Designing a minibinder against a sigma-70 region 2 domain

The target is an RNA polymerase sigma-70 region 2 domain-containing protein from Sphingomonadales.

Target sequence: MRADGVTLGRLMAEAQRGDRRAYAQLLQECAGWLKRFYGRRVPPCQIDDLIQETLMSVHGKRATYDPTRPFLPWLAAIARCSPSAPMAQI

Starting binder sequence: SRQTQLFIGALTAKFTVEESDDKKKIKGAYKEAVGVVEDKLKTGDWNLNVVNAALLAAYTAGKKLGDKKKTKKVLKLKKKAEPKAAEVAAAQ

This is the structural model for those sequences.
Amino acid sequence: MRADGVTLGRLMAEAQRGDRRAYAQLLQECAGWLKRFYGRRVPPCQIDDLIQETLMSVHGKRATYDPTRPFLPWLAAIARCSPSAPMAQI
Amino acid sequence: SRQTQLFIGALTAKFTVEESDDKKKIKGAYKEAVGVVEDKLKTGDWNLNVVNAALLAAYTAGKKLGDKKKTKKVLKLKKKAEPKAAEVAAAQ
């Protein structure tokens, strides 16, 4: 079962408090969501690299997520700003 | 993919180093990250993002421990990785 945005926001809030298991689960779920997000936007050969770059940005920016705000819009903004992502059509 | 799973492991190791003051956990994260890099160098199952994330996790662990032997080892591994990164780039 795929985690929804509310569950992802809770996992990130738990990760912000230092929960390693929540962080690992968050990254796994984000990878699945990003695979679907990029799968309709870029050729398949680019997807893994874009996921990895976006997860690196999520890692570096994790303190900036406001747990009172929707998680998926925050994640999508990072995914659109990935340095390797084609800016057209995203 | 398997490379994305290894990448998540490297970020989780880095998270452990950044969020913990437990030296045992930091040392464990260091060993895990070094193992990923050494496995990639040995097997040739190369992924630049995985190797870079693992090197960063291991370096951060060594610095937080104040352990110059560990940080020196990470820099040596990085130097060994540079020719493989160039080889992969040239093969595209």
């Amino acid at each position: 079962m795929r985690a929804d945005g509310v569950t992802l926001g809770r996992l990130m809030a738990e990760a912000q408090r230092g929960d390693r298991r929540a962080y690992a689960q968050l990254l796994q779920e984000c990878a699945g969501w990003l695979k679907r997000f990029y799968g309709r936007r870029v050729p398949p050969c680019q997807i893994d690299d874009l996921i990895q770059e976006t997860l690196m940005s999520v890692h570096g920016k994790r303190a900036t997520y406001d747990p009172t705000r929707p998680f998926l819009p925050w994640l999508a903004a990072i995914a659109r700003c990935s340095p390797s992502a084609p800016m057209a059509q995203i | 993919s398997r490379q994305t799973q290894l990448f998540i492991g490297a970020l989780t190791a880095k998270f452990t180093v950044e969020e913990s003051d437990d030296k045992k956990k930091i040392k464990g994260a260091y060993k895990e990250a070094v193992g990923v890099v050494e496995d990639k160098l040995k097997t040739g199952d190369w992924n630049l993002n995985v190797v870079n994330a693992a090197l960063l996790a291991a370096y951060t662990a060594g610095k937080k421990l104040g352990d110059k032997k560990k940080t020196k080892k990470v820099l040596k591994l990085k130097k060994k990785a540079e020719p493989k990164a160039a080889e992969v780039a040239a093969a595209q």

Nothing here is measured in a laboratory: every structure and every outcome is a computed prediction.

1. Problem: Would L11N/F15A be a predicted gain or loss for binding? Solution: A large loss. Both positions lie on the binder's first helix. Leu11 originally rests against the target's Leu27, Leu55, Met56 and His59, while Phe15 spreads over the target's Ala15, Gly18, Asp19, Arg20, Tyr23 and Arg62. The variant cannot be placed reliably on the target. A polar asparagine and a tiny alanine probably give up too much hydrophobic surface, though their shares cannot be separated.

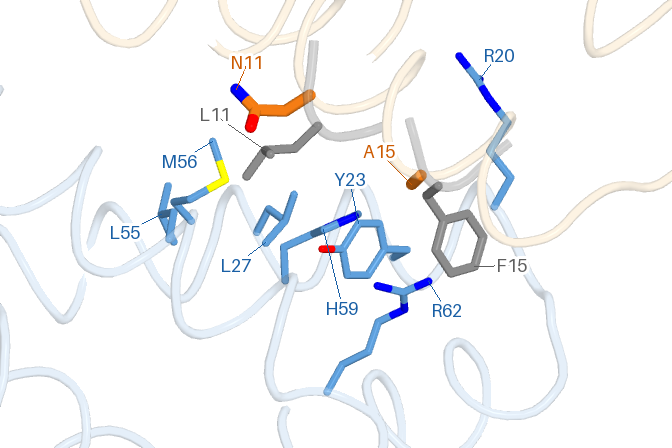
L11N/F15A laid onto the earlier pose near target Tyr23, Leu27 and Leu55, with old side chains gray, new ones orange and target residues blue. In every panel, a dashed line is a polar contact in that particular model; only those that persist from model to model count as bonds in the text.

2. Problem: Where is I8M/L11D predicted to land relative to the running best, still the starting design? Solution: Far below it. Binder Ile8 normally touches the target's Leu27, Gln28 and Leu55, sharing both leucines with its neighbour Leu11. Again, no trustworthy arrangement emerges. Burying aspartate's charge among hydrophobic side chains is the likely cost, and methionine's own effect remains unknown.

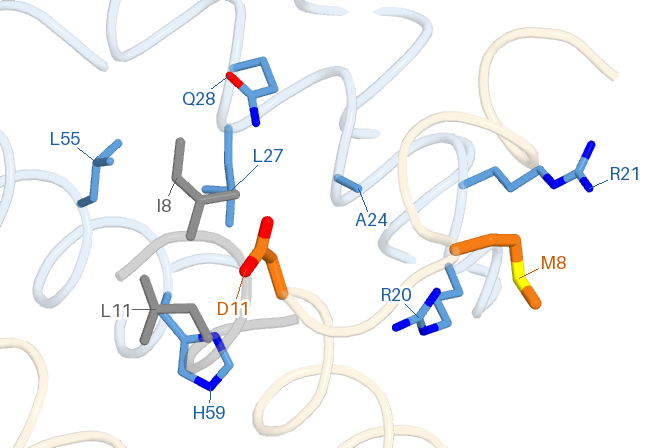
I8M/L11D laid onto the earlier pose, with target Leu27, Gln28, Leu55 and His59.

3. Problem: How does F7Y/E19L alter predicted recognition of the target? Solution: Recognition worsens greatly. Binder Phe7, on the first helix, lies against the target's Gln52, Leu55 and Met56. Tyrosine adds a hydrogen bond to the Gln52 backbone but lets go of Leu55. Farther along, binder Leu19 touches target Gly18 but cannot replace Glu19's salt bridge to target Arg62. Either loss could outweigh the new contacts.

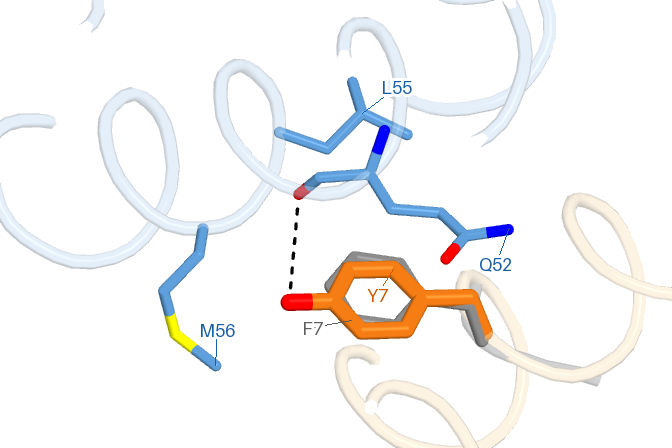
F7Y beside target Gln52, Leu55 and Met56.

4. Problem: Would F7V/K14R be expected to help or hurt binding? Solution: It helps, and becomes the running best. Binder Val7 keeps Gln52 from the target residues that phenylalanine reached. Arg14, also on the first helix, preserves lysine's contact with target His59 and adds a hydrogen bond. Binder Asn47 now hydrogen-bonds to target Gln52, and binder Asn49 reaches target Met56, although Phe15 loses target Arg62. The smaller valine may let neighbours settle closer, but neither mutation is tested alone.

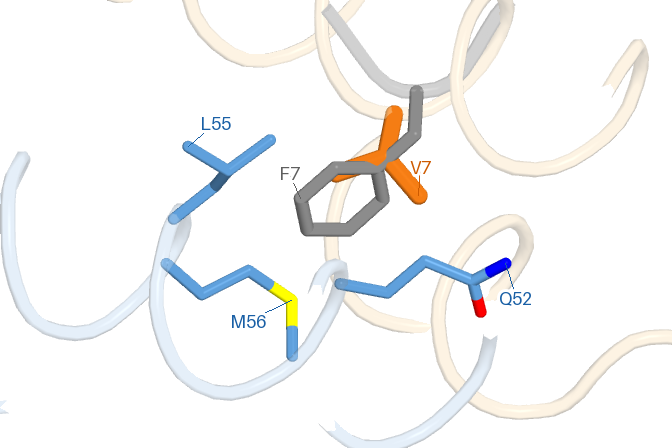
F7V beside target Gln52, Leu55 and Met56.

5. Problem: Where does the prediction put I8R/N49T relative to the new running best? Solution: Far below it. Binder Arg8 still touches target Leu27 and Gln28 but loses Leu55. On the binder's third helix, Thr49 keeps target Met56 while dropping asparagine's hydrogen bonds to target Gln52 and the target's Asp49 backbone. Binder Thr4 and Gln5 lose their hydrogen bonds too. A charge beside the leucines and a depleted polar network are both plausible causes.

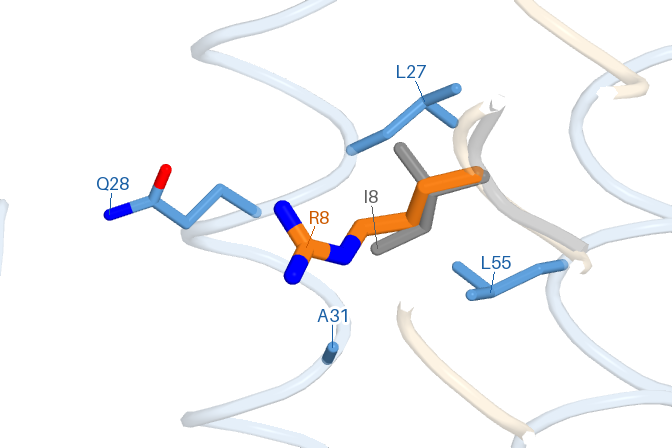
I8R with target Leu27, Gln28, Ala31 and Leu55.

6. Problem: What does R14W/F15H do to modelled recognition? Solution: Recognition is essentially unchanged, so the running best stays. Binder Trp14 leans on target His59 without arginine's hydrogen bond. Binder His15 covers less than phenylalanine, but retains target Gly18 and Tyr23 and hydrogen-bonds to the target's Ala15 backbone. Binder Glu32 also gains a salt bridge to target Arg20. The new polar contacts may offset what is lost.

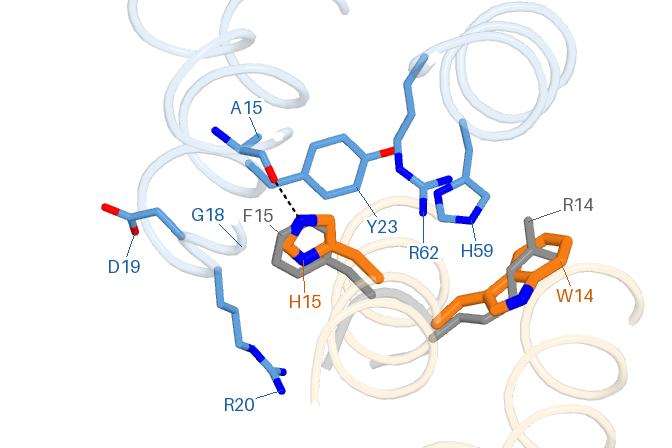
R14W/F15H with target Ala15, Gly18, Tyr23 and His59.

7. Problem: Is L11Y/F15G a gain or a loss for predicted binding? Solution: A large loss. The binder's contacts from Leu11 and Phe15 give way to a complex too uncertain to interpret. Tyrosine may be too bulky for the site between target Leu27, Leu55, Met56 and His59. Glycine offers target Tyr23 no side chain and also tends to destabilise helices.

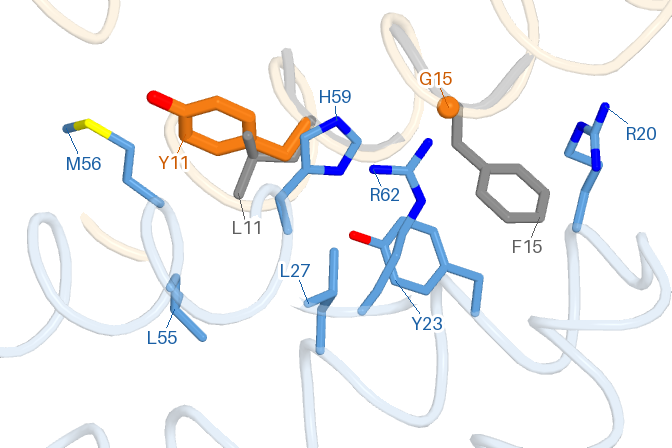
L11Y/F15G with target Tyr23, Leu27, Leu55, Met56 and His59.

8. Problem: Where is T16D/T43S expected to stand against the running best? Solution: Above it, and both mutations are carried forward. On the binder's first helix, Thr16 hydrogen-bonds to target Arg20, whereas Asp16 lies against that arginine and forms a salt bridge. Binder Ala53 also picks up target Met56. Position 43, in a binder loop, makes no lasting target contact as threonine or serine. The charge pair is the likelier explanation, although an indirect contribution from Ser43 cannot be excluded.

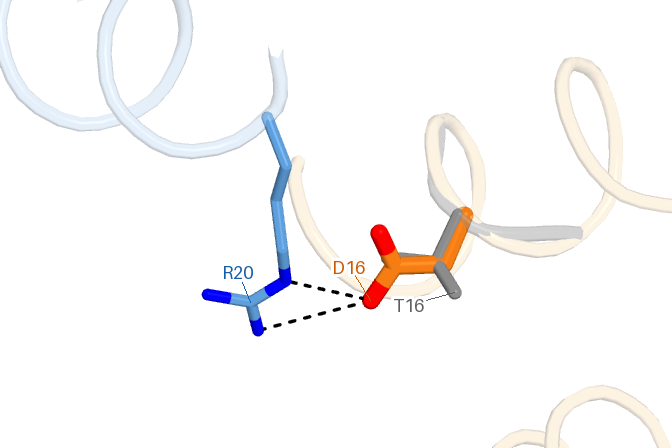
T16D beside target Arg20.

9. Problem: How does L11M/N47D change recognition in the prediction? Solution: Recognition worsens. Binder Met11 reaches the same target residues as leucine. In a binder loop, however, Asp47 loses asparagine's hydrogen bond to target Gln52 and sits close to the negatively charged target Asp49. Repulsion is a reasonable suspect, but an unchanged set of neighbours does not prove that methionine fits equally well.

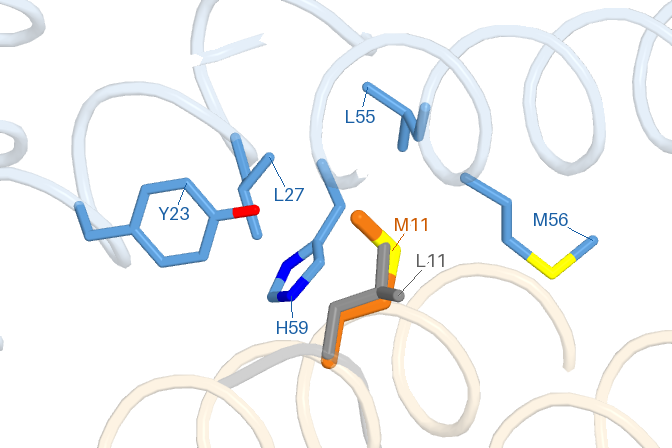
L11M among target Tyr23, Leu27, Leu55, Met56 and His59.

10. Problem: Would Q5Y/E18T strengthen or weaken predicted binding? Solution: It weakens it greatly. On the binder's first helix, Gln5 hydrogen-bonds to target Gln28, and Glu18 hydrogen-bonds to target His59 and forms a salt bridge with target Arg62. Tyr5 finds no stable partner, and the short, neutral Thr18 only grazes Arg62. The binder moves, with Ile8 leaving target Leu55. These polar contacts, far apart along the helix, probably help hold it in register.

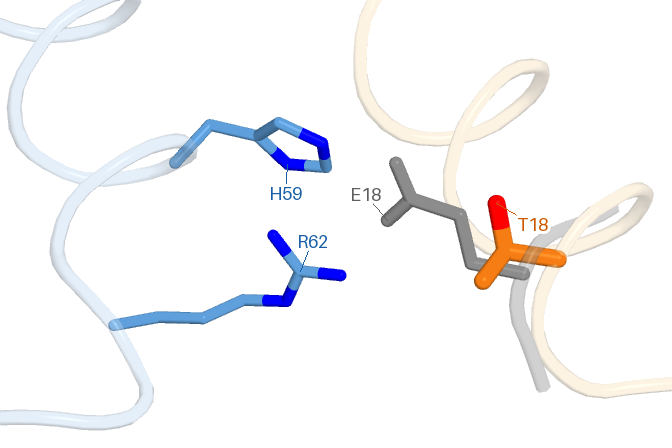
E18T beside target His59 and Arg62.

11. Problem: Where does I8V/F15Y fall, by prediction, relative to the running best? Solution: On par, and it is not kept. The shorter binder Val8 holds target Leu27 but no longer reaches Gln28 or Leu55. Binder Tyr15 preserves phenylalanine's contacts and adds hydrogen bonds to the backbone of target Ala15 and Asp19. A gain at one position may cancel a loss at the other, or both changes may be mild.

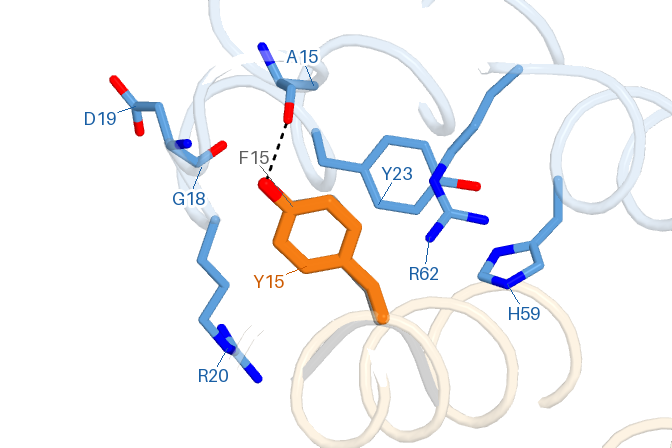
F15Y with target Ala15, Gly18, Asp19, Arg20 and Tyr23.

12. Problem: How is T4V/A10L predicted to affect recognition? Solution: Recognition stays about the same, and the running best stands. Near the start of the binder's first helix, Val4 trades threonine's hydrogen bond to target Gln52 for hydrophobic contact with target Ile51. The two side chains have similar shapes, so this may be an even exchange. Binder position 10 has no persistent target contact as alanine or leucine.

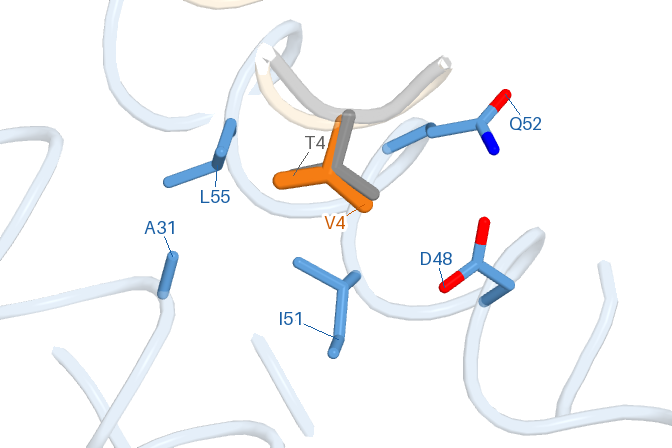
T4V with target Asp48, Ile51, Gln52 and Leu55.

13. Problem: Would N47K/A91K be a computed gain or loss for binding? Solution: A loss. Binder Lys47 gives up the hydrogen bond to target Gln52 and forms no lasting replacement, even with the acidic target Asp49 nearby. Binder Ala53 also loses target Met56. Position 91, on the binder's fourth helix, stays out of the interface before and after. Since designs with either charge at position 47 fall behind, asparagine's hydrogen bond may matter more than charge.

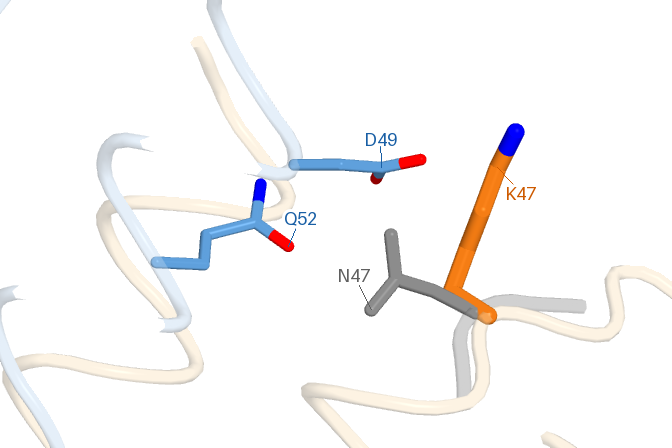
N47K near target Asp49 and Gln52.

14. Problem: Where is L11K/N47L predicted to land against the running best? Solution: Far below it. No dependable binding arrangement appears, so the new contacts cannot be read. Chemically, binder Lys11 would bring a charge to target Leu27, Leu55 and Met56, where leucine supplies hydrophobic surface. Binder Leu47 lacks the amide that bonds to target Gln52. Both changes could contribute.

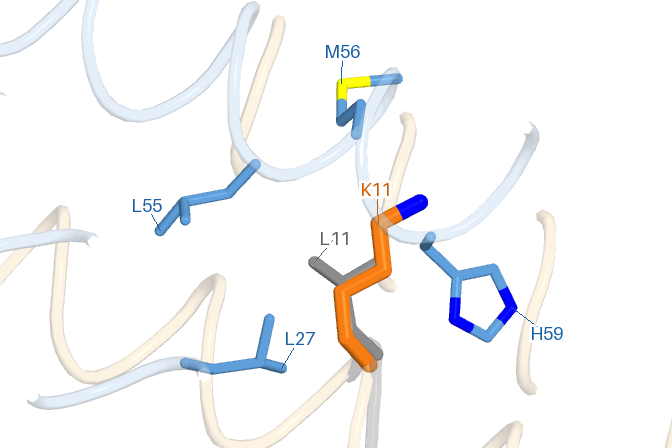
L11K with target Leu27, Leu55, Met56 and His59.

15. Problem: How does S1D/L11Y alter the way the binder is predicted to recognise the target? Solution: Recognition worsens sharply. At the binder's N-terminus, Ser1 hydrogen-bonds to target Asp48, whereas Asp1 only brushes target Lys35. Binder Tyr11 keeps target Met56 and His59 but loses Leu27 and Leu55. The binder is displaced, with Ile8 and Thr12 now meeting target Ala24. This suggests that the ring fits leucine's site poorly, though aspartate may also be repelled by Asp48.

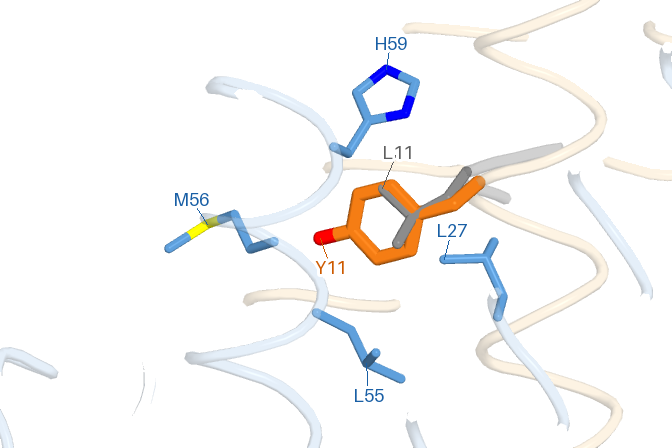
L11Y with target Leu27, Leu55, Met56 and His59.

16. Problem: Is Q3F/F15I expected to be a gain or a loss for binding? Solution: A large loss. Binder position 3, early in the first helix, hardly reaches target Gln52 as either residue. Binder Ile15 retains target Tyr23 but loses Ala15, Gly18, Asp19 and Arg20. Designs carrying histidine or tyrosine here hold their ground, so this site seems to want a flat ring, with hydrophobicity alone being insufficient.

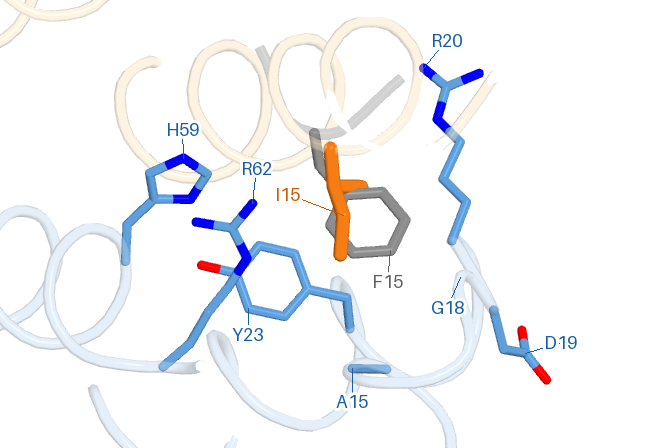
F15I with target Ala15, Gly18, Asp19, Arg20 and Tyr23.

17. Problem: Where does the prediction place E18D/N49I relative to the running best? Solution: Far below it. The shorter binder Asp18 keeps the salt bridge to target Arg62 but loses the hydrogen bond to target His59, and binder Glu19 loses its own bridge to Arg62. Binder Ile49 touches target Asp49, Gln52 and Glu53, but without asparagine's hydrogen bonds or its contact with Met56. Reach probably matters at position 18 and an amide at position 49, though the effects are confounded.

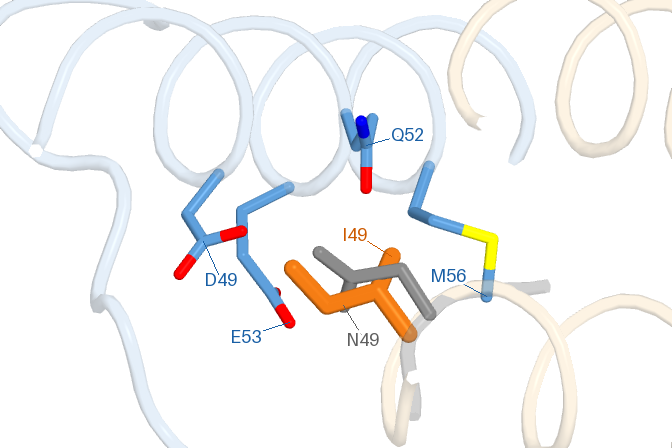
N49I with target Asp49, Gln52, Glu53 and Met56.

The best design overall is design 8, which carries F7V/K14R/T16D/T43S. It is predicted to bind better than the starting design, with a confidently modelled interface.

Final binder sequence: SRQTQLVIGALTARFDVEESDDKKKIKGAYKEAVGVVEDKLKSGDWNLNVVNAALLAAYTAGKKLGDKKKTKKVLKLKKKAEPKAAEVAAAQ

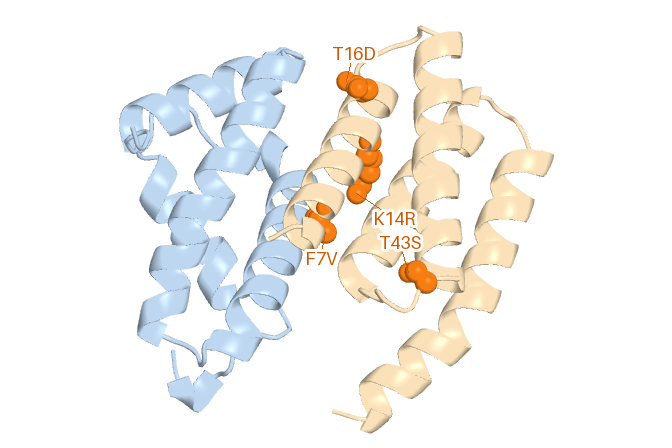
The whole final complex, with the target pale blue, the binder pale orange and side chains that differ from the start as orange spheres.

What does this target want? Because the mutations come in pairs, preferences at single positions remain inferences. The predictions favor a hydrophobic core on the binder's first helix, with Ile8 and Leu11 against target Leu27 and Leu55 and a compact Val7 beside target Gln52 and Met56. At binder position 15 they favor an aromatic ring against target Gly18 and Tyr23, with tyrosine and histidine as plausible alternatives to phenylalanine.

Around that core, they favor acidic binder residues facing the target's arginines: Asp16 for Arg20, and Glu18 and Glu19 for Arg62. Binder Glu18 and Arg14 also meet target His59. The amides of binder Asn47 and Asn49 suit target Gln52, while binder Gln5 pairs with target Gln28 and binder Ser1 with target Asp48. Binder positions 4 and 14 appear more forgiving.

The predictions disfavor charge at binder position 8, charged, polar or bulky aromatic side chains at 11, and tiny or branched ones at 15. They also argue against shortening Glu18 or replacing the asparagines at 47 and 49.